Interviewer: The target is a GCN5 family acetyltransferase from Eikenella, possibly just one domain of it.

Its sequence is: MSQSPYPPAAYPEKVGTYPALCHSGGGYFYDDVLEYRVWCHPERGAPDLYEGDDYFHAFATHAEALAFAKGQPGSEAPLVLVRQQEYIDEPQPGTFIRRTGERITEWLPEWLENSRRQPGSIEAFLA

The starting design, an 84-residue minibinder, is: SRGGYMEDLAKLVRSLPPEYRQFFIERFAGYLKEKFRKLSEEKRKELVEKLVEVYKEKGPKYDLDNKEDKQKFHLIVLEVIESQ

This is the structural model for those sequences.
Amino acid sequence: MSQSPYPPAAYPEKVGTYPALCHSGGGYFYDDVLEYRVWCHPERGAPDLYEGDDYFHAFATHAEALAFAKGQPGSEAPLVLVRQQEYIDEPQPGTFIRRTGERITEWLPEWLENSRRQPGSIEAFLA
Amino acid sequence: SRGGYMEDLAKLVRSLPPEYRQFFIERFAGYLKEKFRKLSEEKRKELVEKLVEVYKEKGPKYDLDNKEDKQKFHLIVLEVIESQ
């Protein structure tokens, strides 16, 4: 029985097609899980596939990513790539601003807990 | 190389006592992610140690279910983050 609480990729057919470069901010809410990523580091024992460069493998589920990471020396624990359509920015301590506009960013899987954007989520956060 | 900054962030979250993890995720996740991305490996590891210490030493002095205490502790943690 699976113990992963994390959603599978919303668009399984697109797993592995997203760019490595993504937005750096957190944003507090997500709209979709896009893929789970396991970054691999040749300098830490992962296979050297791209002339010494780090690389990642993408997966549709956290369980698949975790199983791969456990079996791959030189890898990180899974990260998750999310799509955000509306989110919270914090440009200064204590200042919260709604932002709109599609972006993708990497999160820790733990951040998915209670962070799915629903109608009213942004308003409730800002109240 | 990416530098492993997300690994350091994960270590921090997992080193916090369970009662502080959700508060940290809700209040600091995006902010600290951006900070860790810009810090050197040495500074990230130092900040992890300082933040764990702040939660252990000062966290019990604040009731995180109380709005005023939550905000006060939030500012204390931010000051530590900004000192790096």

How does it sit?

Designer: The structures and binding effects here are all computed estimates, with nothing measured. The binder's first two helices cover a hydrophobic patch: M6, L9, A10, I25 and A29 lie against a surface formed by the target's L79, W107, L108 and W111. Around it, binder R2, E7 and R14 form salt bridges with target E106, R44 and E110, respectively. Binder K33 hydrogen-bonds to the target's backbone, and L78 in helix 4 rests on target P93.

Interviewer: Is the R37K+S40P+L78R candidate a stronger binder?

Designer: Yes, it is predicted to be much stronger, and becomes the reference, the design to beat. Binder R78 keeps the leucine's contact with target P93 and adds a salt bridge to E90. Arginine suits such a spot, with a hydrocarbon stem for packing and a charged tip. In helix 2, K37 sits closer against target S24, while loop position 40 stays off the interface. Binder R2 also gains contacts with target H41 and E76. The E90 bridge is a plausible contributor, though the edits are not separated.

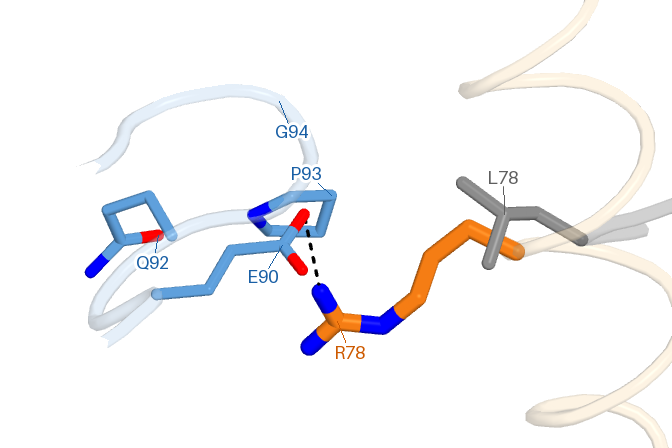
L78R beside target E90 and P93, with the old side chain gray, the new one orange and target residues blue. Each close-up shows one of several predicted models, with close polar atoms joined by dashes; the text goes by what most predictions agree on, which may be fewer bonds.

Interviewer: Would K67I+Q71N make a stronger or a weaker candidate?

Designer: Far weaker, the prediction suggests, with no reliable placement on the target. In the reference's helix 4, K67 grazes target A127 and Q71 hydrogen-bonds to the backbone of target G94. The shorter asparagine may not reach, and isoleucine has no polar tip, but either edit could be responsible.

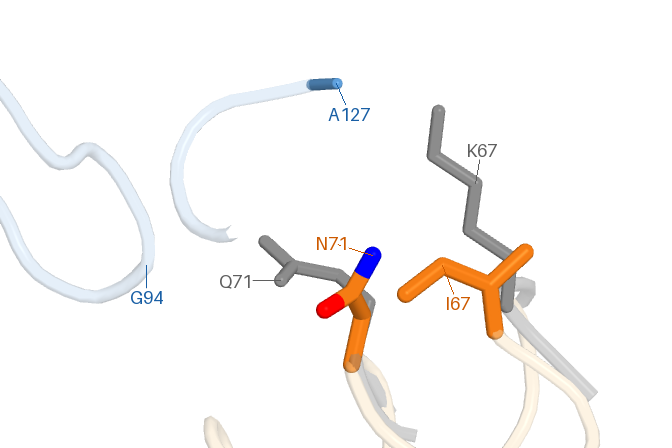
Q71N and K67I near target G94 and A127, with the variant laid onto the earlier design's pose.

Interviewer: Tag R2E+L75I as better, worse or a tie.

Designer: Worse, by a wide predicted margin, and its position is uncertain. Binder R2, in the N-terminal loop, lies against target W39 and H41 and pairs with E76 and E106. Glutamate would put a negative charge among those acids, a likely source of repulsion. L75I also changes the shape of a helix 4 side chain resting on target P93.

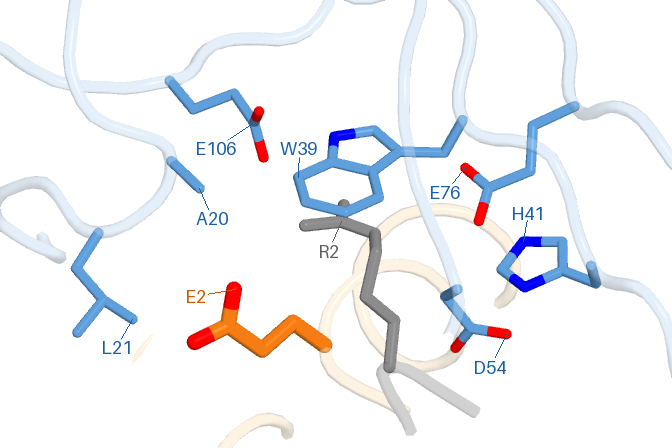
R2E among target W39, H41, D54, E76 and E106.

Interviewer: Does R2M+E26Q+E34K bind more strongly?

Designer: No, it is modelled as much weaker, without a dependable binding mode. Methionine could still cover target W39 but cannot make arginine's salt bridges. In binder helix 2, E34K reverses the charge of a residue that contacts target S24 and hydrogen-bonds to the G25 backbone. E26 only brushes target Y28 and F125.

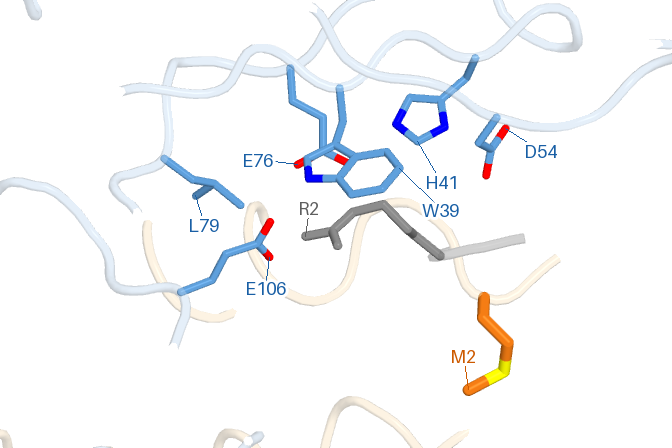
R2M near target W39, H41, E76 and E106.

Interviewer: Stronger or weaker for R2K+L9Y+R27K+A29S?

Designer: Much weaker, it seems, as the prediction finds no convincing fit. Lysine keeps the charge at binder position 2 but lacks arginine's flat, hydrogen-bonding head. L9Y adds bulk against target L108 and W111, A29S puts a hydroxyl against W111, and R27K alters the contact with F96. With so much changed, lysine alone cannot be blamed.

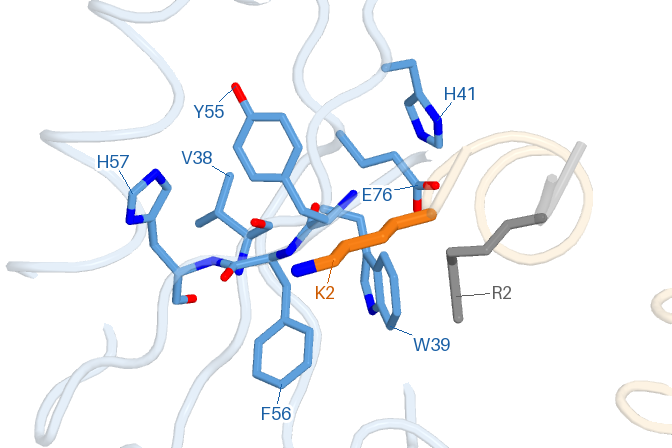
R2K near target W39, H41 and E76, with the variant laid onto the earlier design's pose.

Interviewer: How would you tag R27D+A29M+R78V?

Designer: Far worse in the prediction, with no settled pose. Binder R27 leans on target F96, which a short aspartate would struggle to do. Methionine needs more room than A29 occupies against target W111, and valine at 78 cannot form the E90 salt bridge. Any of these might matter.

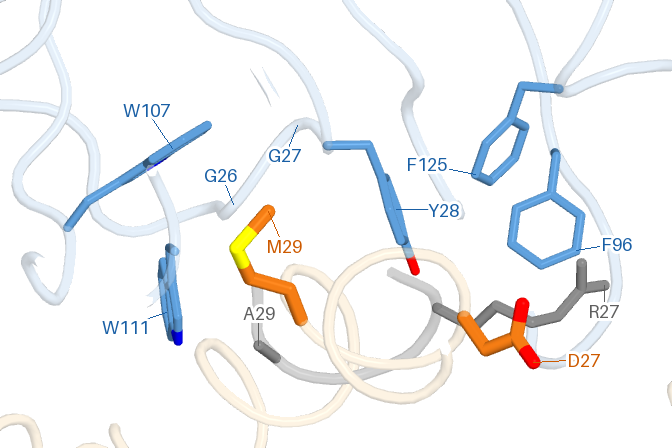
R27D and A29M near target Y28, F96, W111 and F125.

Interviewer: Is N66S a stronger binder?

Designer: Yes, it is predicted to be stronger, and takes over as the reference. Neither asparagine nor serine at this binder loop position makes lasting contact with the target, so the contacts do not explain the gain. Serine might suit the turn into helix 4.

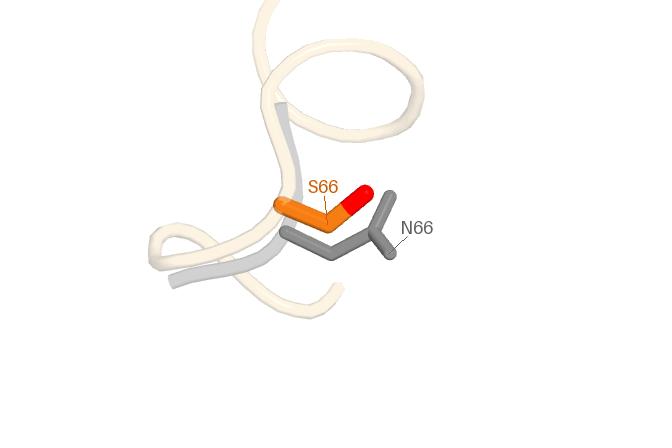
N66S, with no target residue close enough to be drawn.

Interviewer: Would R14N+E26F+A29Y be stronger or weaker?

Designer: It is expected to be far weaker, and cannot be placed with confidence. In this reference, binder R14 has no persistent contact and E26 only skims target Y28 and F125. A29, however, sits directly against target W111, so crowding by the tyrosine ring is a reasonable suspect.

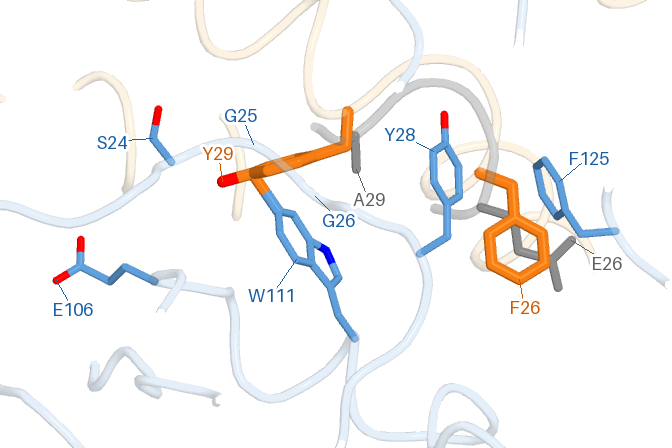
E26F and A29Y near target Y28, W111 and F125.

Interviewer: Better, worse or a tie for A10I+K33M+E82N?

Designer: Much worse, as modelled, again without a trustworthy pose. Binder K33 donates hydrogen bonds to the backbone of target G25 and E106, which methionine's side chain cannot do. A10I pushes a branched side chain toward target L108, while E82, in helix 4, hardly reaches target P93. Lost hydrogen bonds or crowding could each account for it.

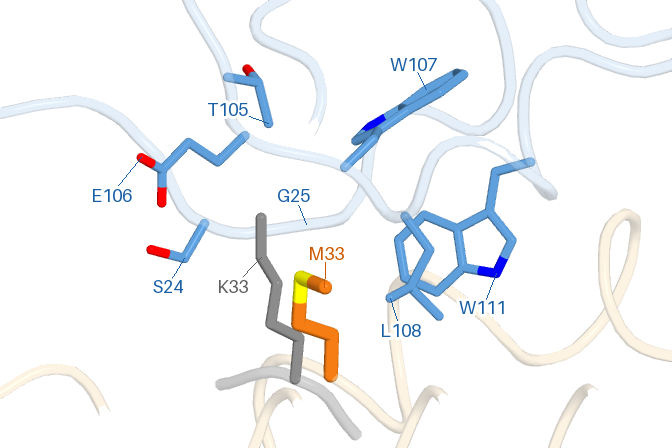
K33M beside target S24, G25, E106 and W111.

Interviewer: Is V13T+K33Q a stronger binder?

Designer: Yes, the prediction is stronger, and this is the new reference. Binder Q33 keeps the backbone hydrogen bonds to target G25 and E106 and the contact with S24, and also nestles against G25 and W111. This suggests the position needs a hydrogen-bond donor more than a charge, and a neutral amide is cheaper to bury. In helix 1, T13 lightly touches target L108 and W111, as valine does, plus E110. Its share of the gain is unknown.

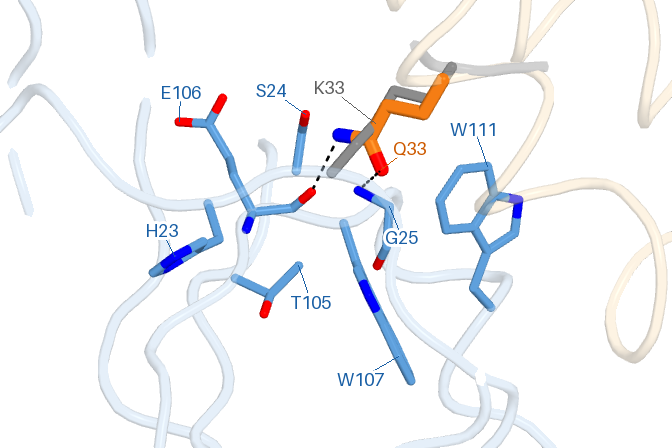
K33Q beside target S24, G25, E106 and W111.

Interviewer: Would E7V come out stronger or weaker?

Designer: Far weaker, by prediction. Binder E7, in helix 1, forms a salt bridge with target R44 and lies against target E76, whereas valine holds no lasting contact. Since this is a lone edit, I infer that the R44 pairing and the packing outweigh any repulsion from the neighbouring acid.

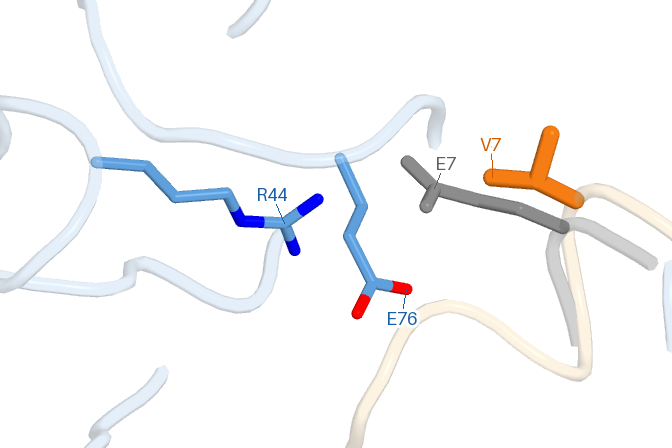
E7V near target R44 and E76.

Interviewer: Which tag goes on G4N+Q22F+K67R?

Designer: Worse, on the computed result. In helix 2, binder F22 settles on target N114, which glutamine only grazes. R67 keeps the hydrogen bond to the A127 backbone and adds packing there, and E26 gains contact with target F125. In the N-terminal loop, N4 brushes target R44 instead of E76, and binder E7 loses its packing on E76. Replacing the flexible glycine may disturb that corner, but the cause is unclear.

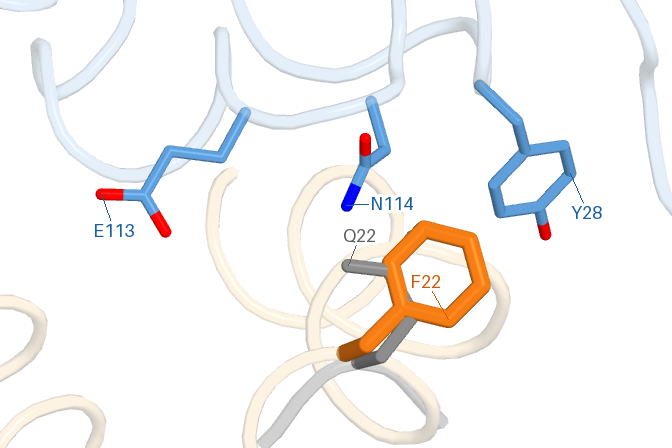
Q22F near target Y28, E113 and N114.

Interviewer: Does H74N+L75F make a stronger binder?

Designer: No, a much weaker one is predicted. Binder N74 keeps histidine's hydrogen bond to target E90 but loses its packing on F96. F75 gives up the leucine's contact with P93, and binder Q71 loses its hydrogen bond to G94. Helix 4 appears to need a close fit to this target loop, beyond the bond to E90.

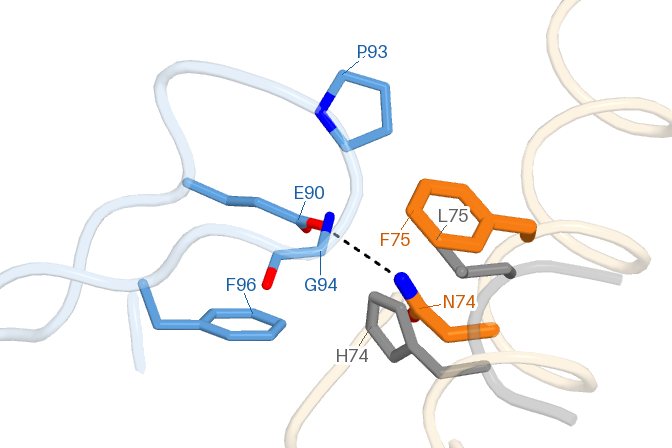
H74N and L75F near target E90, P93, G94 and F96.

Interviewer: Is A29E+K37Y+K67N the stronger or the weaker candidate?

Designer: The weaker by far, it seems, with no well-defined pose predicted. A29E places a charge against the hydrophobic ring of target W111. The other edits replace binder lysines that hydrogen-bond to target S24 and the A127 backbone. Every candidate that replaces A29 has fared badly, though always with other edits alongside.

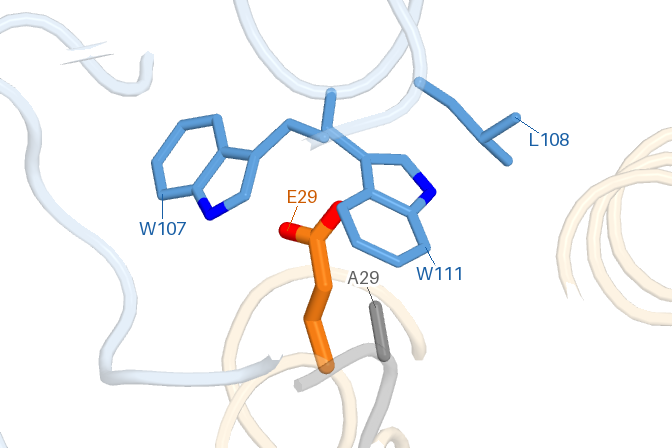
A29E near target W107, L108 and W111, with the variant laid onto the earlier design's pose.

Interviewer: And your tag for R21K+F28N+F73L+I76E?

Designer: Better, according to the prediction, so it becomes the reference. None of the new side chains, in binder helices 2 and 4, holds a contact with the target, and R21 only brushes target E110 to begin with. Binder K67 and Q71 gain packing on target A127 and G94, while Q33 loses it on W111. The helices may settle differently, but the contacts offer no clear explanation.

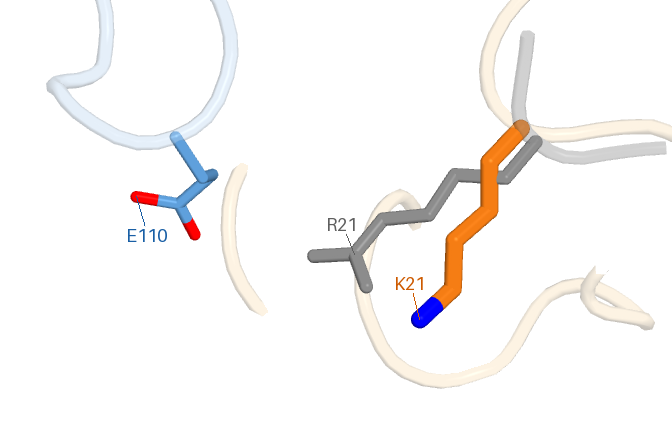
R21K near target E110.

Interviewer: Is A10P a stronger binder?

Designer: No, it is computed to be much weaker. Proline still touches target L108, and binder T13 and Q33 gain a hydrogen bond to target E110 and packing on W111, respectively. However, binder R14 loses its salt bridge with E110. Proline lacks the backbone NH a helix relies on, so it probably distorts helix 1.

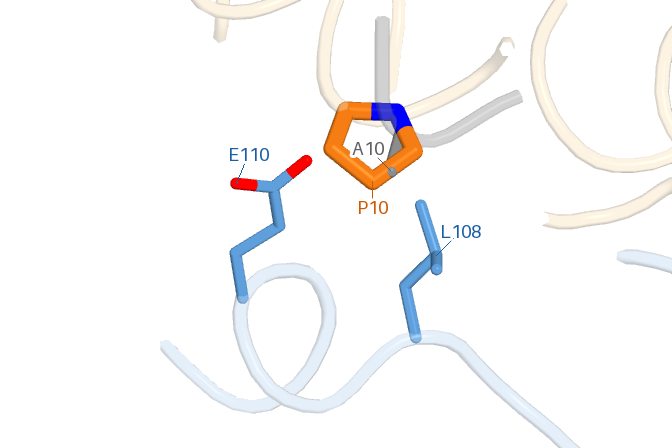
A10P near target L108 and E110.

Interviewer: Would M6Y+T13F be stronger or weaker?

Designer: Weaker, the prediction says. Binder M6 fits against target L79, W107 and L108. Tyrosine keeps L79 and gains packing and a hydrogen bond with E106, but loses W107 and L108. Binder F13 presses on target E110 and W111, and E26 picks up F125. These additions may not repay the loss of methionine's flexible fit, although F13 could carry its own cost.

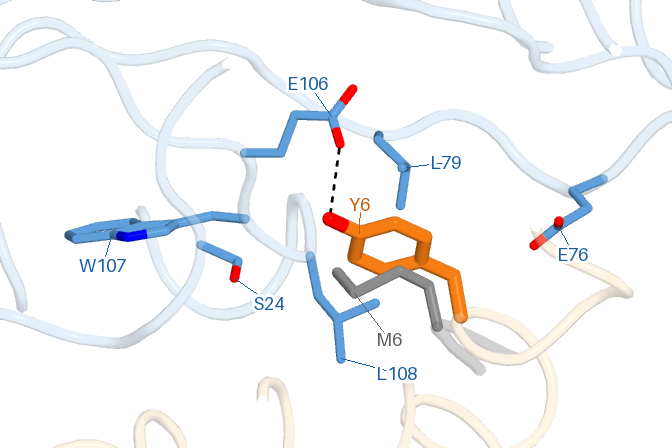
M6Y among target L79, E106, W107 and L108.

Interviewer: Which design comes out best overall?

Designer: The one carrying R37K+S40P+L78R, N66S, V13T+K33Q and R21K+F28N+F73L+I76E. It is predicted to bind far better than the start, with a confidently modelled interface.

Its sequence is: SRGGYMEDLAKLTRSLPPEYKQFFIERNAGYLQEKFKKLPEEKRKELVEKLVEVYKEKGPKYDLDSKEDKQKLHLEVREVIESQ

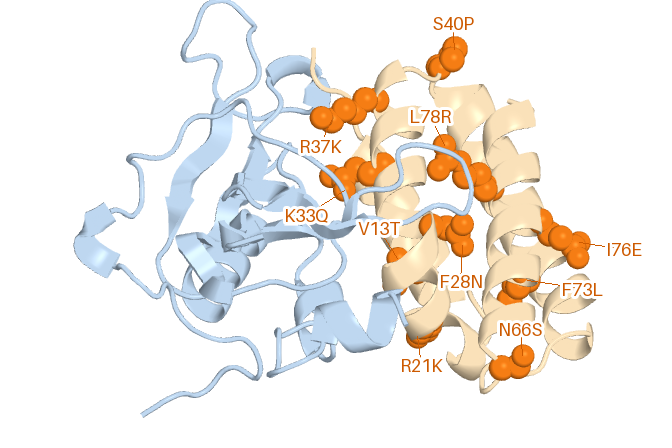
The final complex, with the target pale blue, the binder pale orange and side chains that differ from the start as orange spheres.

Interviewer: So what does this target want from a binder?

Designer: The predictions favor a snug hydrophobic center on target L79, W107, L108 and W111, supplied by binder M6, L9 and I25, with small alanines at 10 and 29. Around it they favor complementary charges: binder R2 toward target E76 and E106, E7 toward R44, R14 toward E110, and R78 toward E90.

They also favor a hydrogen-bond donor such as glutamine at binder position 33 for the target's G25 and E106 backbone, with E34 and K37 bonding to target S24. In helix 4, binder Q71, H74 and L75 fit the target's stretch from E90 to F96, and K67 reaches A127.

The clearest things to avoid, each seen as a lone edit, are proline at binder position 10 and trading E7 for a hydrophobic valine. More tentatively, since those edits come in groups, the predictions disfavor replacing R2, putting bulk or polarity at 29, and putting aromatic rings at 6 or 75.